# Reading the interface of a minibinder for a GST N-terminal domain

The target is a GST N-terminal domain-containing protein from Comamonadaceae.

Target sequence: MIQLHHYPSTASMAPHILLEELGEPFELVLVDRMRDQQKSPDFLRLNPNGLIPVLIDGDLVLYETAAICLHLCDTRPQAGLAPALGTHERAHFYKWMAWLTNTLQATLIV

The site is mostly helical. Target residues Phe93, Trp96, Met97, Trp99, Leu100, Leu104 and Leu108 offer a hydrophobic surface, alongside a stretch running from Pro8 to Glu21 and a loop around Leu81. The binder has 74 residues and meets this site with two helices and their connecting loop.

Starting binder: MSEKEEILIELARQIENLIDHGIFPKIPRLFGRIAIAMIKFVIEKEGINPSEKLKKKLEKLEKKVEEVEKEIKQ

All structures and binding outcomes here are computed predictions, with no experimental measurement behind them. Each design modifies the best design so far and is compared with it. Substitutions are always in the binder, and the residues they touch are the target's.

## Ile27→Phe, Leu30→Arg, Phe31→Arg, Ala35→His

Binder Ile27 rests on target Pro83 and Phe93, and Leu30 on target Leu18, Glu21 and Leu81. Phe31 sits among Phe93, Trp96, Met97 and Leu100, while Ala35 grazes Trp99 and Leu104. Do these substitutions help, hurt or make no difference?

They hurt predicted binding badly, and the model cannot place the binder with confidence. Pushing charged arginines into largely hydrophobic surroundings is a likely cause.

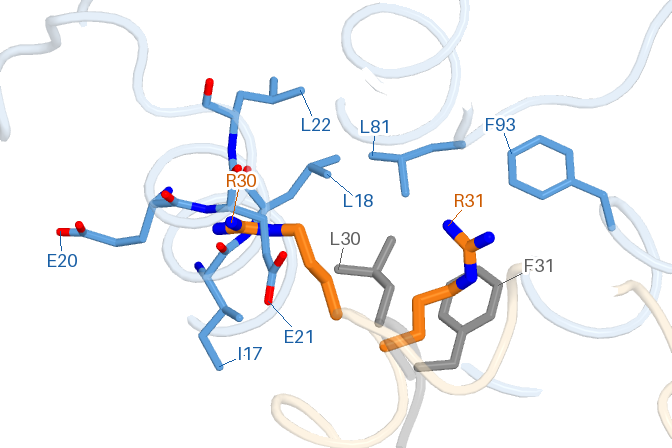
Phe31→Arg and Leu30→Arg, overlaid on the earlier pose near target Leu18, Glu21, Leu81 and Phe93, with old side chains gray, new ones orange and target residues blue. These views use one predicted model apiece and draw its polar contacts as dashes; some don't hold up in repeat predictions, and the text doesn't count them.

## Leu18→Val, Ala37→Val, Ile39→Phe, Phe41→Gln

Binder Leu18 touches target Trp96, and Phe41 covers Ser9, Thr10 and Met13. Ala37 lies loosely against Met13 and Ile17, as Ile39 does against Leu108. Is this a stronger or a weaker candidate?

Much weaker, the model suggests. Val18 keeps Trp96, Val37 meets Ile17, Phe39 meets Leu108, and Gln41 hydrogen-bonds to Ser9. But binder Leu11 loses target Leu104 and Gln14 stops packing on Trp99, so the first helix may sit less snugly.

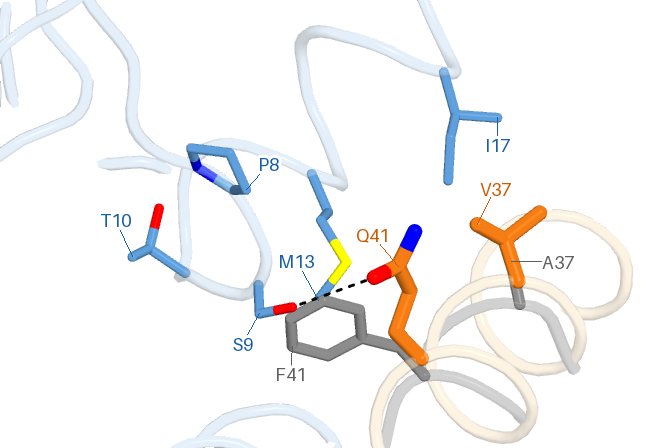
Phe41→Gln and Ala37→Val beside target Ser9, Thr10, Met13 and Ile17.

## Ile15→Met, Phe31→Trp, Met38→Phe

Binder Ile15 leans on target Trp99, Phe31 occupies its hydrophobic pocket, and Met38 reaches Thr10, Met13, Ala14 and Leu104. Does the modelled complex tighten or loosen?

It loosens greatly, and the binder shifts. Met15 moves to Trp96, Trp31 loses Trp96 and Leu100, and Phe38 loses Thr10 and Ala14. Binder Gln14 also gives up its hydrogen bond to Trp99. The larger rings probably do not fit the original arrangement.

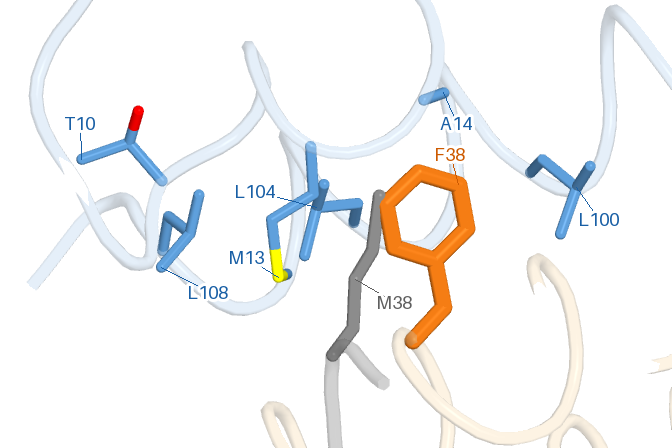
Met38→Phe among target Thr10, Met13, Leu100 and Leu104.

## Phe31→Tyr, Ala35→Asn, Phe41→Ala

Binder Phe31 and Ala35 face the target's tryptophan-bearing helix, while Phe41 covers Ser9, Thr10 and Met13. Is this helpful, harmful or neutral?

Very harmful, by prediction, and no reliable placement emerges. Polar groups entering the hydrophobic centre could explain it, as could removing the ring at 41.

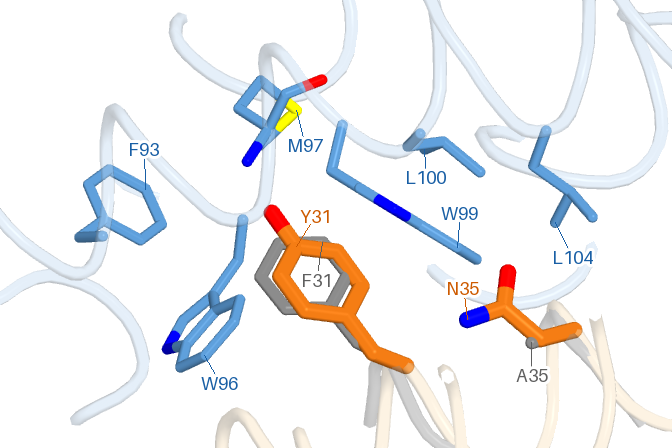
Phe31→Tyr and Ala35→Asn near target Phe93, Trp96, Trp99 and Leu100.

## Arg13→Asn, His21→Glu, Ile39→Leu

Binder Arg13 and His21 have no lasting partners, and Ile39 only brushes target Leu108. Should we expect stronger or weaker binding?

Stronger, it seems, and this becomes the best design so far. Binder Glu21 forms a salt bridge with target Lys95, while Asn13 stays free and Leu39 touches only lightly. Binder Leu18 also gains Lys95, and Ile19 gains Trp96. The charge pair is a plausible contributor, though it is not tested alone.

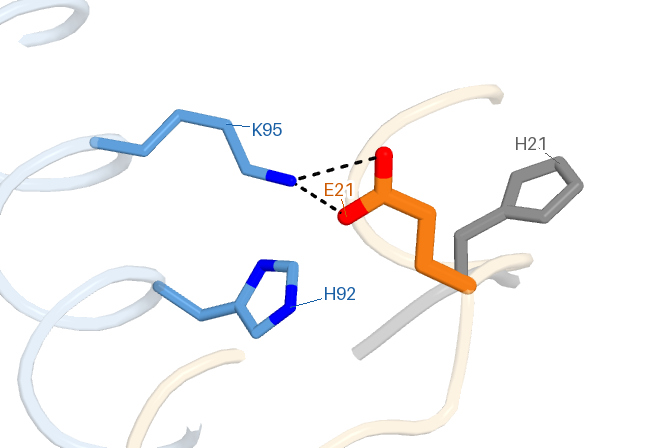
His21→Glu beside target His92 and Lys95.

## Pro28→Thr

Binder Pro28, early in the second helix, just grazes target Trp96. In the model, does threonine tighten or loosen the complex?

It tightens the modelled complex and is carried forward. Thr28 touches Trp96 just as lightly, and a few contacts elsewhere disappear, so contacts do not explain the gain. Releasing proline's backbone constraint may let the helix settle better.

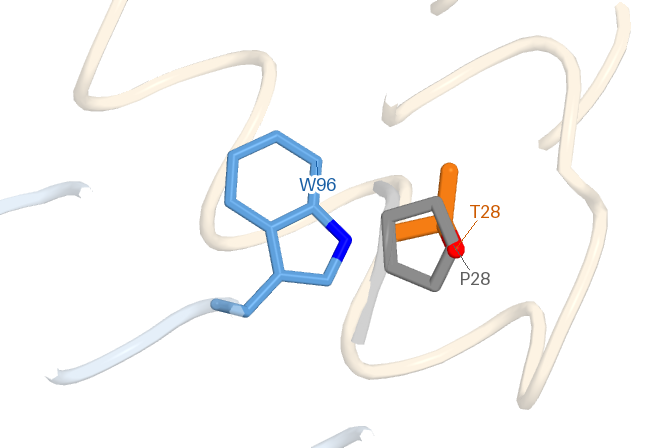
Pro28→Thr next to target Trp96.

## Leu11→Val, Lys26→Leu, Leu30→Asn, Ala37→Tyr

Binder Leu11 nestles against target Leu104, Thr107 and Leu108, and Leu30 against target Glu21 and Leu81. Lys26 skims the Ala79–Leu81 loop, and Ala37 skims Met13 and Ile17. Do the substitutions help, hurt or change nothing?

They hurt predicted binding considerably. Leu26 meets Gly80, Tyr37 meets Ile17, and Asn30 hydrogen-bonds to target Glu21. However, Val11 falls short of Leu108, and binder Arg29 loses its salt bridge to target Glu21. Those losses may outweigh the additions.

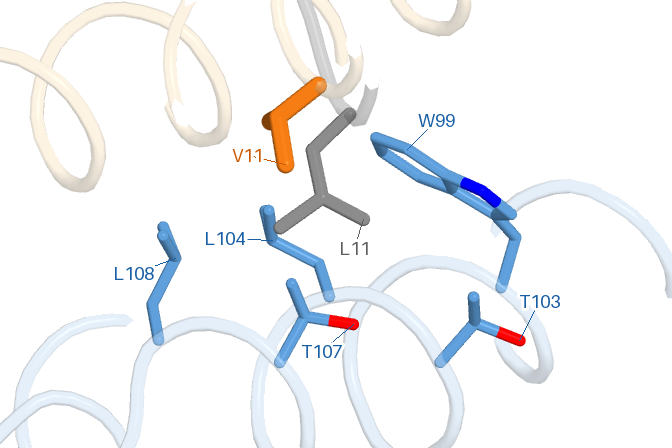
Leu11→Val beside target Leu104, Thr107 and Leu108.

## Glu21→Val, Phe24→Met, Phe41→Arg

Binder Glu21 pairs with target Lys95, Phe24 rests on Leu81 and Pro83, and Phe41 touches Ser9, Thr10, Met13 and Val110. Is the candidate stronger or weaker?

Neither; it is predicted to be about equivalent and is not kept. The salt bridge goes, Met24 turns to Glu89, His92 and Phe93, and Arg41 still lies on Thr10 and Met13. Gains may offset losses, and neither the bridge nor the ring at 41 appears indispensable.

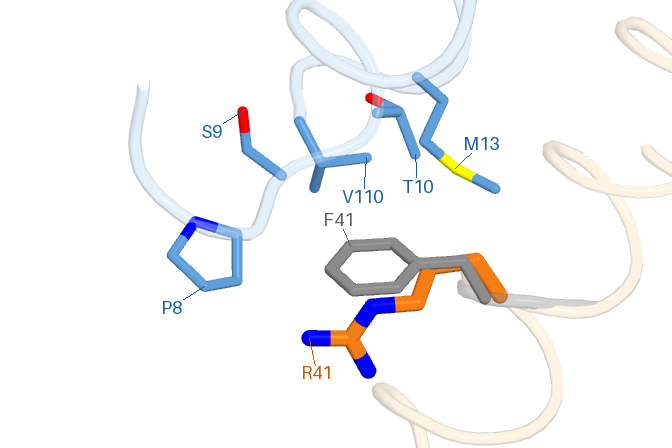
Phe41→Arg near target Ser9, Thr10, Met13 and Val110.

## Ile15→Thr, Ile23→Thr, Phe24→Tyr, Met38→Asn

Binder Ile15 touches target Trp99, Ile23 touches His92, and Phe24 touches Leu81 and Pro83. Met38 lies among Thr10, Met13, Leu100 and Leu104. Do more polar side chains tighten or loosen the modelled complex?

They tighten it in the model, giving a new best design so far. Asn38 hydrogen-bonds to the Thr10 backbone and to Gln105 while still touching Leu104. Tyr24 moves to Glu89, and the threonines make little or no contact. Asparagine plausibly suits this spot because its amide finds partners, though the substitutions share the credit.

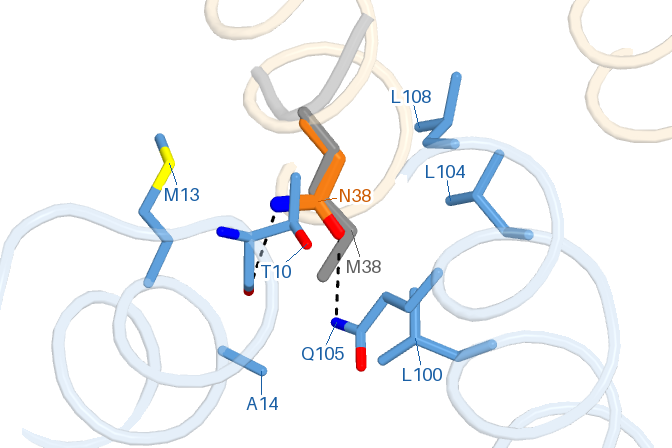
Met38→Asn among target Thr10, Leu104 and Gln105.

## Ile19→Met

Binder Ile19 lies against target Trp96. Does methionine help, hurt or leave things level?

It is about neutral in the prediction, so isoleucine stays. Met19 also lies against Trp96, suggesting that either hydrophobic shape serves.

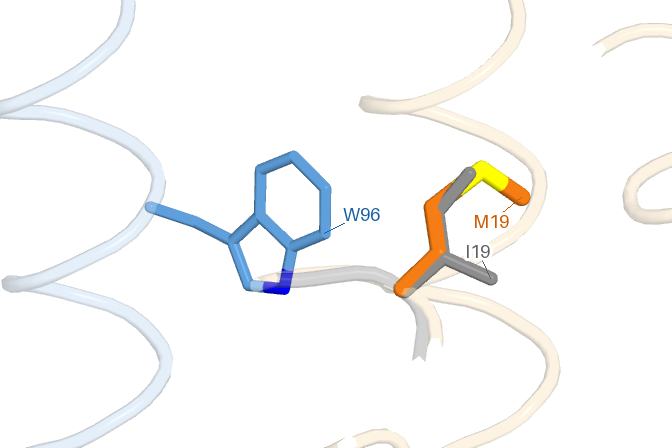
Ile19→Met against target Trp96.

## Thr15→Ile, Lys26→Arg, Thr28→Ile, Phe31→Leu

Binder Thr15 and Thr28 brush target Trp96, with Thr15 also near Trp99. Lys26 skims the loop around Gly80, and Phe31 contacts Phe93, Trp96, Met97 and Leu100. Would this candidate be stronger or weaker?

Far weaker, according to the model. Ile15 gains a firmer contact with Trp99, Arg26 rests on Gly80, and Ile28 finds no steady partner. Leu31 reaches neither Met97 nor Leu100, and binder Ile27 loses Pro83 and Trp96. An underfilled pocket is a likely contributor.

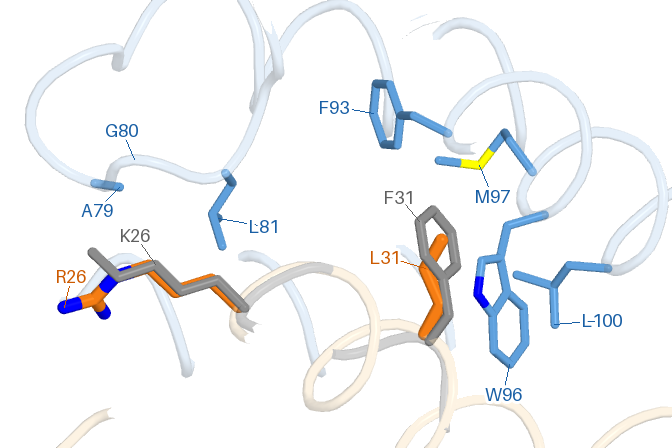
Phe31→Leu and Lys26→Arg with target Gly80, Phe93, Trp96, Met97 and Leu100.

## Leu11→Glu, Leu18→Met, Arg29→Tyr, Ala35→Leu

Binder Leu11 covers target Leu104, Thr107 and Leu108, and binder Leu18 spans Lys95, Trp96 and Trp99. Arg29 pairs with target Glu21, and Ala35 sits on Trp99. Is the computed complex tighter or looser?

It comes out much looser. Met18 keeps the same partners, but Glu11 gives up Leu108 while hydrogen-bonding to Thr107, and Tyr29 cannot form the salt bridge. Leu35 spreads onto Trp96 and Leu104, while binder Asn38 loses its hydrogen bonds. Bulk at 35 may prop the helix away, and a charge at 11 probably suits the neighbouring leucines poorly.

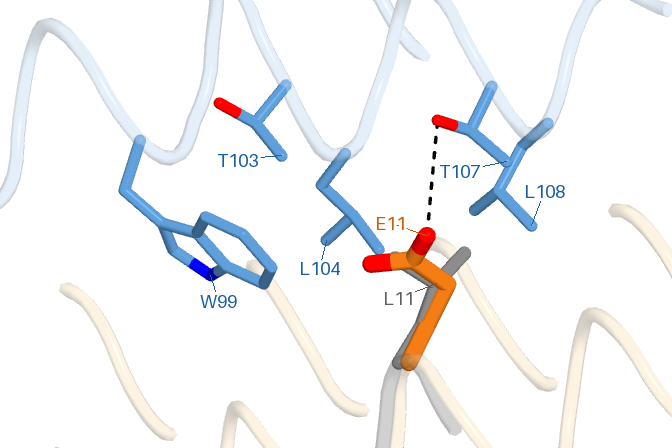
Leu11→Glu beside target Leu104, Thr107 and Leu108.

## Ile19→Met, Lys26→Tyr, Ile34→Val

Binder Ile19 touches target Trp96, Lys26 skirts Ala79 to Leu81, and Ile34 sits against Ala14, Ile17 and Leu100. Does this help, hurt or do neither?

It hurts predicted binding. Met19 and Val34 keep their partners, and Tyr26 settles on Leu81, but binder Ile27 loses Pro83 and Leu39 loses Leu104. Since Met19 alone is neutral, suspicion falls on the larger tyrosine or the smaller valine.

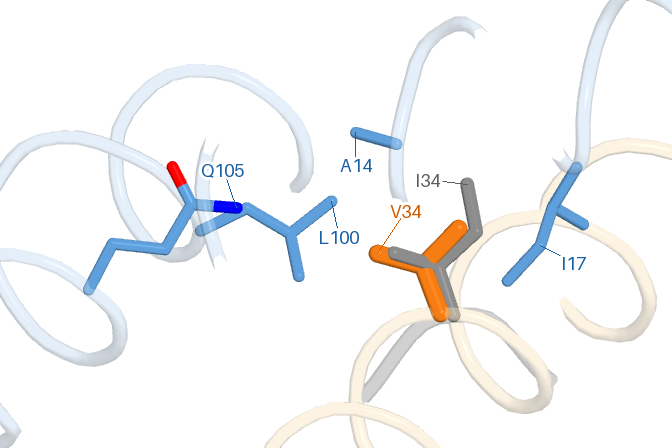
Ile34→Val among target Ala14, Ile17 and Leu100.

## Leu18→Ile

Binder Leu18 spans target Lys95, Trp96 and Trp99. Does its isomer make a stronger or a weaker candidate?

Weaker, the prediction says. Ile18 retains the tryptophans but loses Lys95. With this substitution isolated, shape is the likely reason: isoleucine branches closer to the backbone, which changes its reach and suits a helix less well.

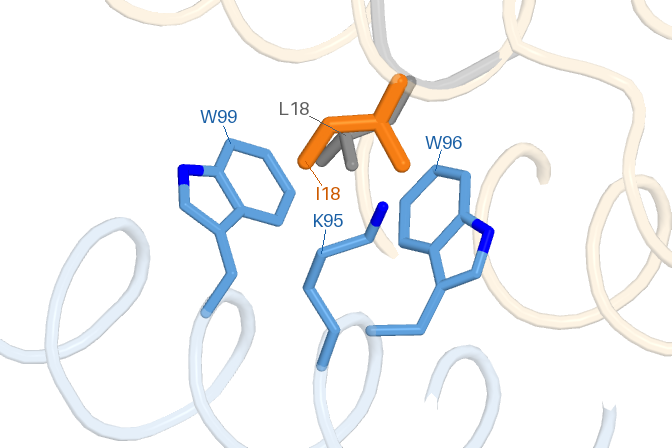
Leu18→Ile beside target Lys95, Trp96 and Trp99.

## Thr15→Leu, Glu21→Asp, Leu30→Met, Ile34→Val

Binder Thr15 grazes the target's Trp96 and Trp99, and binder Glu21 pairs with Lys95. Leu30 touches target Leu18, Glu21 and Leu81, while Ile34 touches Ala14, Ile17 and Leu100. Do these substitutions tighten or loosen the modelled complex?

They loosen it in the model. Leu15 presses on the tryptophans, Asp21 keeps the bridge, and Val34 keeps its neighbours. Met30 loses target Glu21, and binder Arg33 loses Ile17. Valine at 34 again accompanies a decline, perhaps through thinner packing, but it is never tested alone.

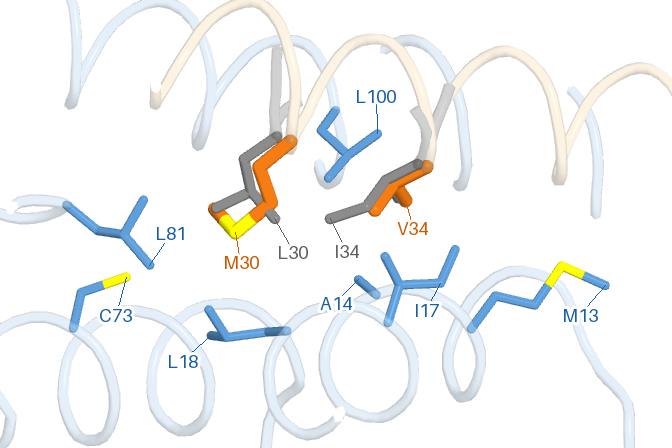
Ile34→Val and Leu30→Met near target Ala14, Ile17, Leu18, Leu81 and Leu100.

## Gln14→Leu, Tyr24→Asn, Leu39→Phe

Binder Gln14 lies on target Trp99 and hydrogen-bonds to it. Tyr24 rests on Glu89, and Leu39 on Leu104. Is the effect helpful, harmful or neutral?

It is predicted to be very harmful. Asn24 hydrogen-bonds to Glu89 and Phe39 keeps Leu104, but Leu14 cannot bond to Trp99 and scarcely touches it. Binder Asn38 also loses its bond to the Thr10 backbone. Losing these positioning bonds may account for the decline.

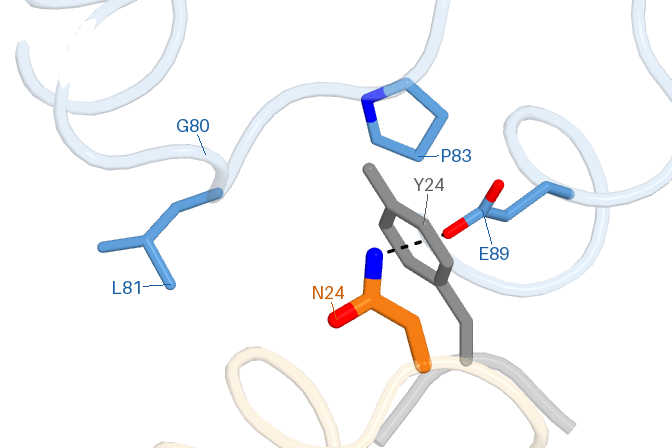
Tyr24→Asn near target Leu81, Pro83 and Glu89.

## Leu11→Met, Ala37→Arg, Phe41→Leu

Binder Leu11 meets target Leu104, Thr107 and Leu108. Ala37 sits lightly by Met13 and Ile17, and Phe41 covers Pro8, Ser9 and Met13. Is this candidate stronger or weaker?

Much weaker, by prediction. Met11 keeps its partners, and Arg37 forms salt bridges with target Glu20 and Glu21. Yet binder Arg29 loses its own bridge, and Leu41 leaves its patch for Ile17. The new charge pairs seem to come at the expense of the existing fit.

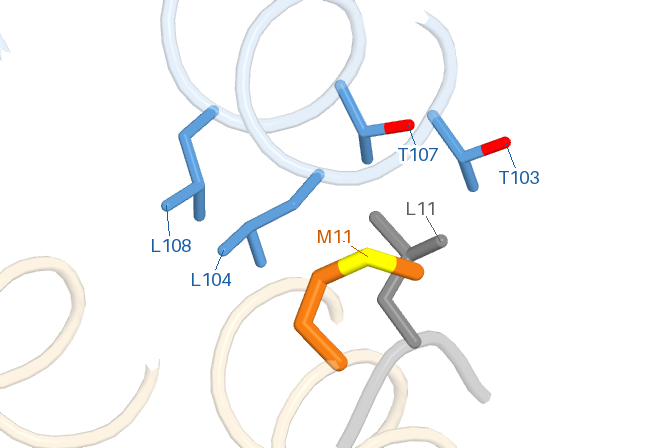
Leu11→Met beside target Leu104, Thr107 and Leu108.

## What this target wants from a binder

The best design overall carries Arg13→Asn, Ile15→Thr, His21→Glu, Ile23→Thr, Phe24→Tyr, Pro28→Thr, Met38→Asn and Ile39→Leu. It is predicted to bind far better than the starting binder, with a confidently modelled interface.

Final binder: MSEKEEILIELANQTENLIDEGTYPKITRLFGRIAIANLKFVIEKEGINPSEKLKKKLEKLEKKVEEVEKEIKQ

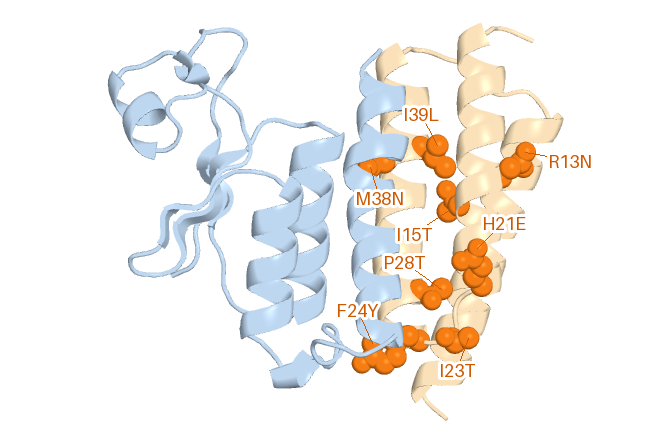
The whole final complex, with the target pale blue, the binder pale orange and side chains that differ from the start as orange spheres.

The predictions favor a closely fitted hydrophobic centre. Binder Phe31 fills the pocket formed by target Phe93, Trp96, Met97 and Leu100, flanked by binder Ile27, Leu30 and Ile34. Leucine at 11 covers target Leu104 and Leu108, and leucine at 18 lies across the tryptophans and Lys95. Position 19 accepts isoleucine or methionine, and threonine is preferred to proline at 28.

Around that centre, they favor polar groups with partners: binder Gln14 with target Trp99, Asn38 with Thr10 and Gln105, and Arg29 and Arg33 with target Glu21. Binder Glu21 pairs with target Lys95, though that bridge appears replaceable. Position 41 seems to want a side chain that covers the area around target Met13.

The predictions discourage resizing Phe31, adding charge to the hydrophobic centre, enlarging Ala35 or Ala37, and trimming Leu11 or Ile34. These cautions come from combined substitutions, so they are inferences. A new hydrogen bond or salt bridge is not enough for a predicted gain when the surrounding fit is lost.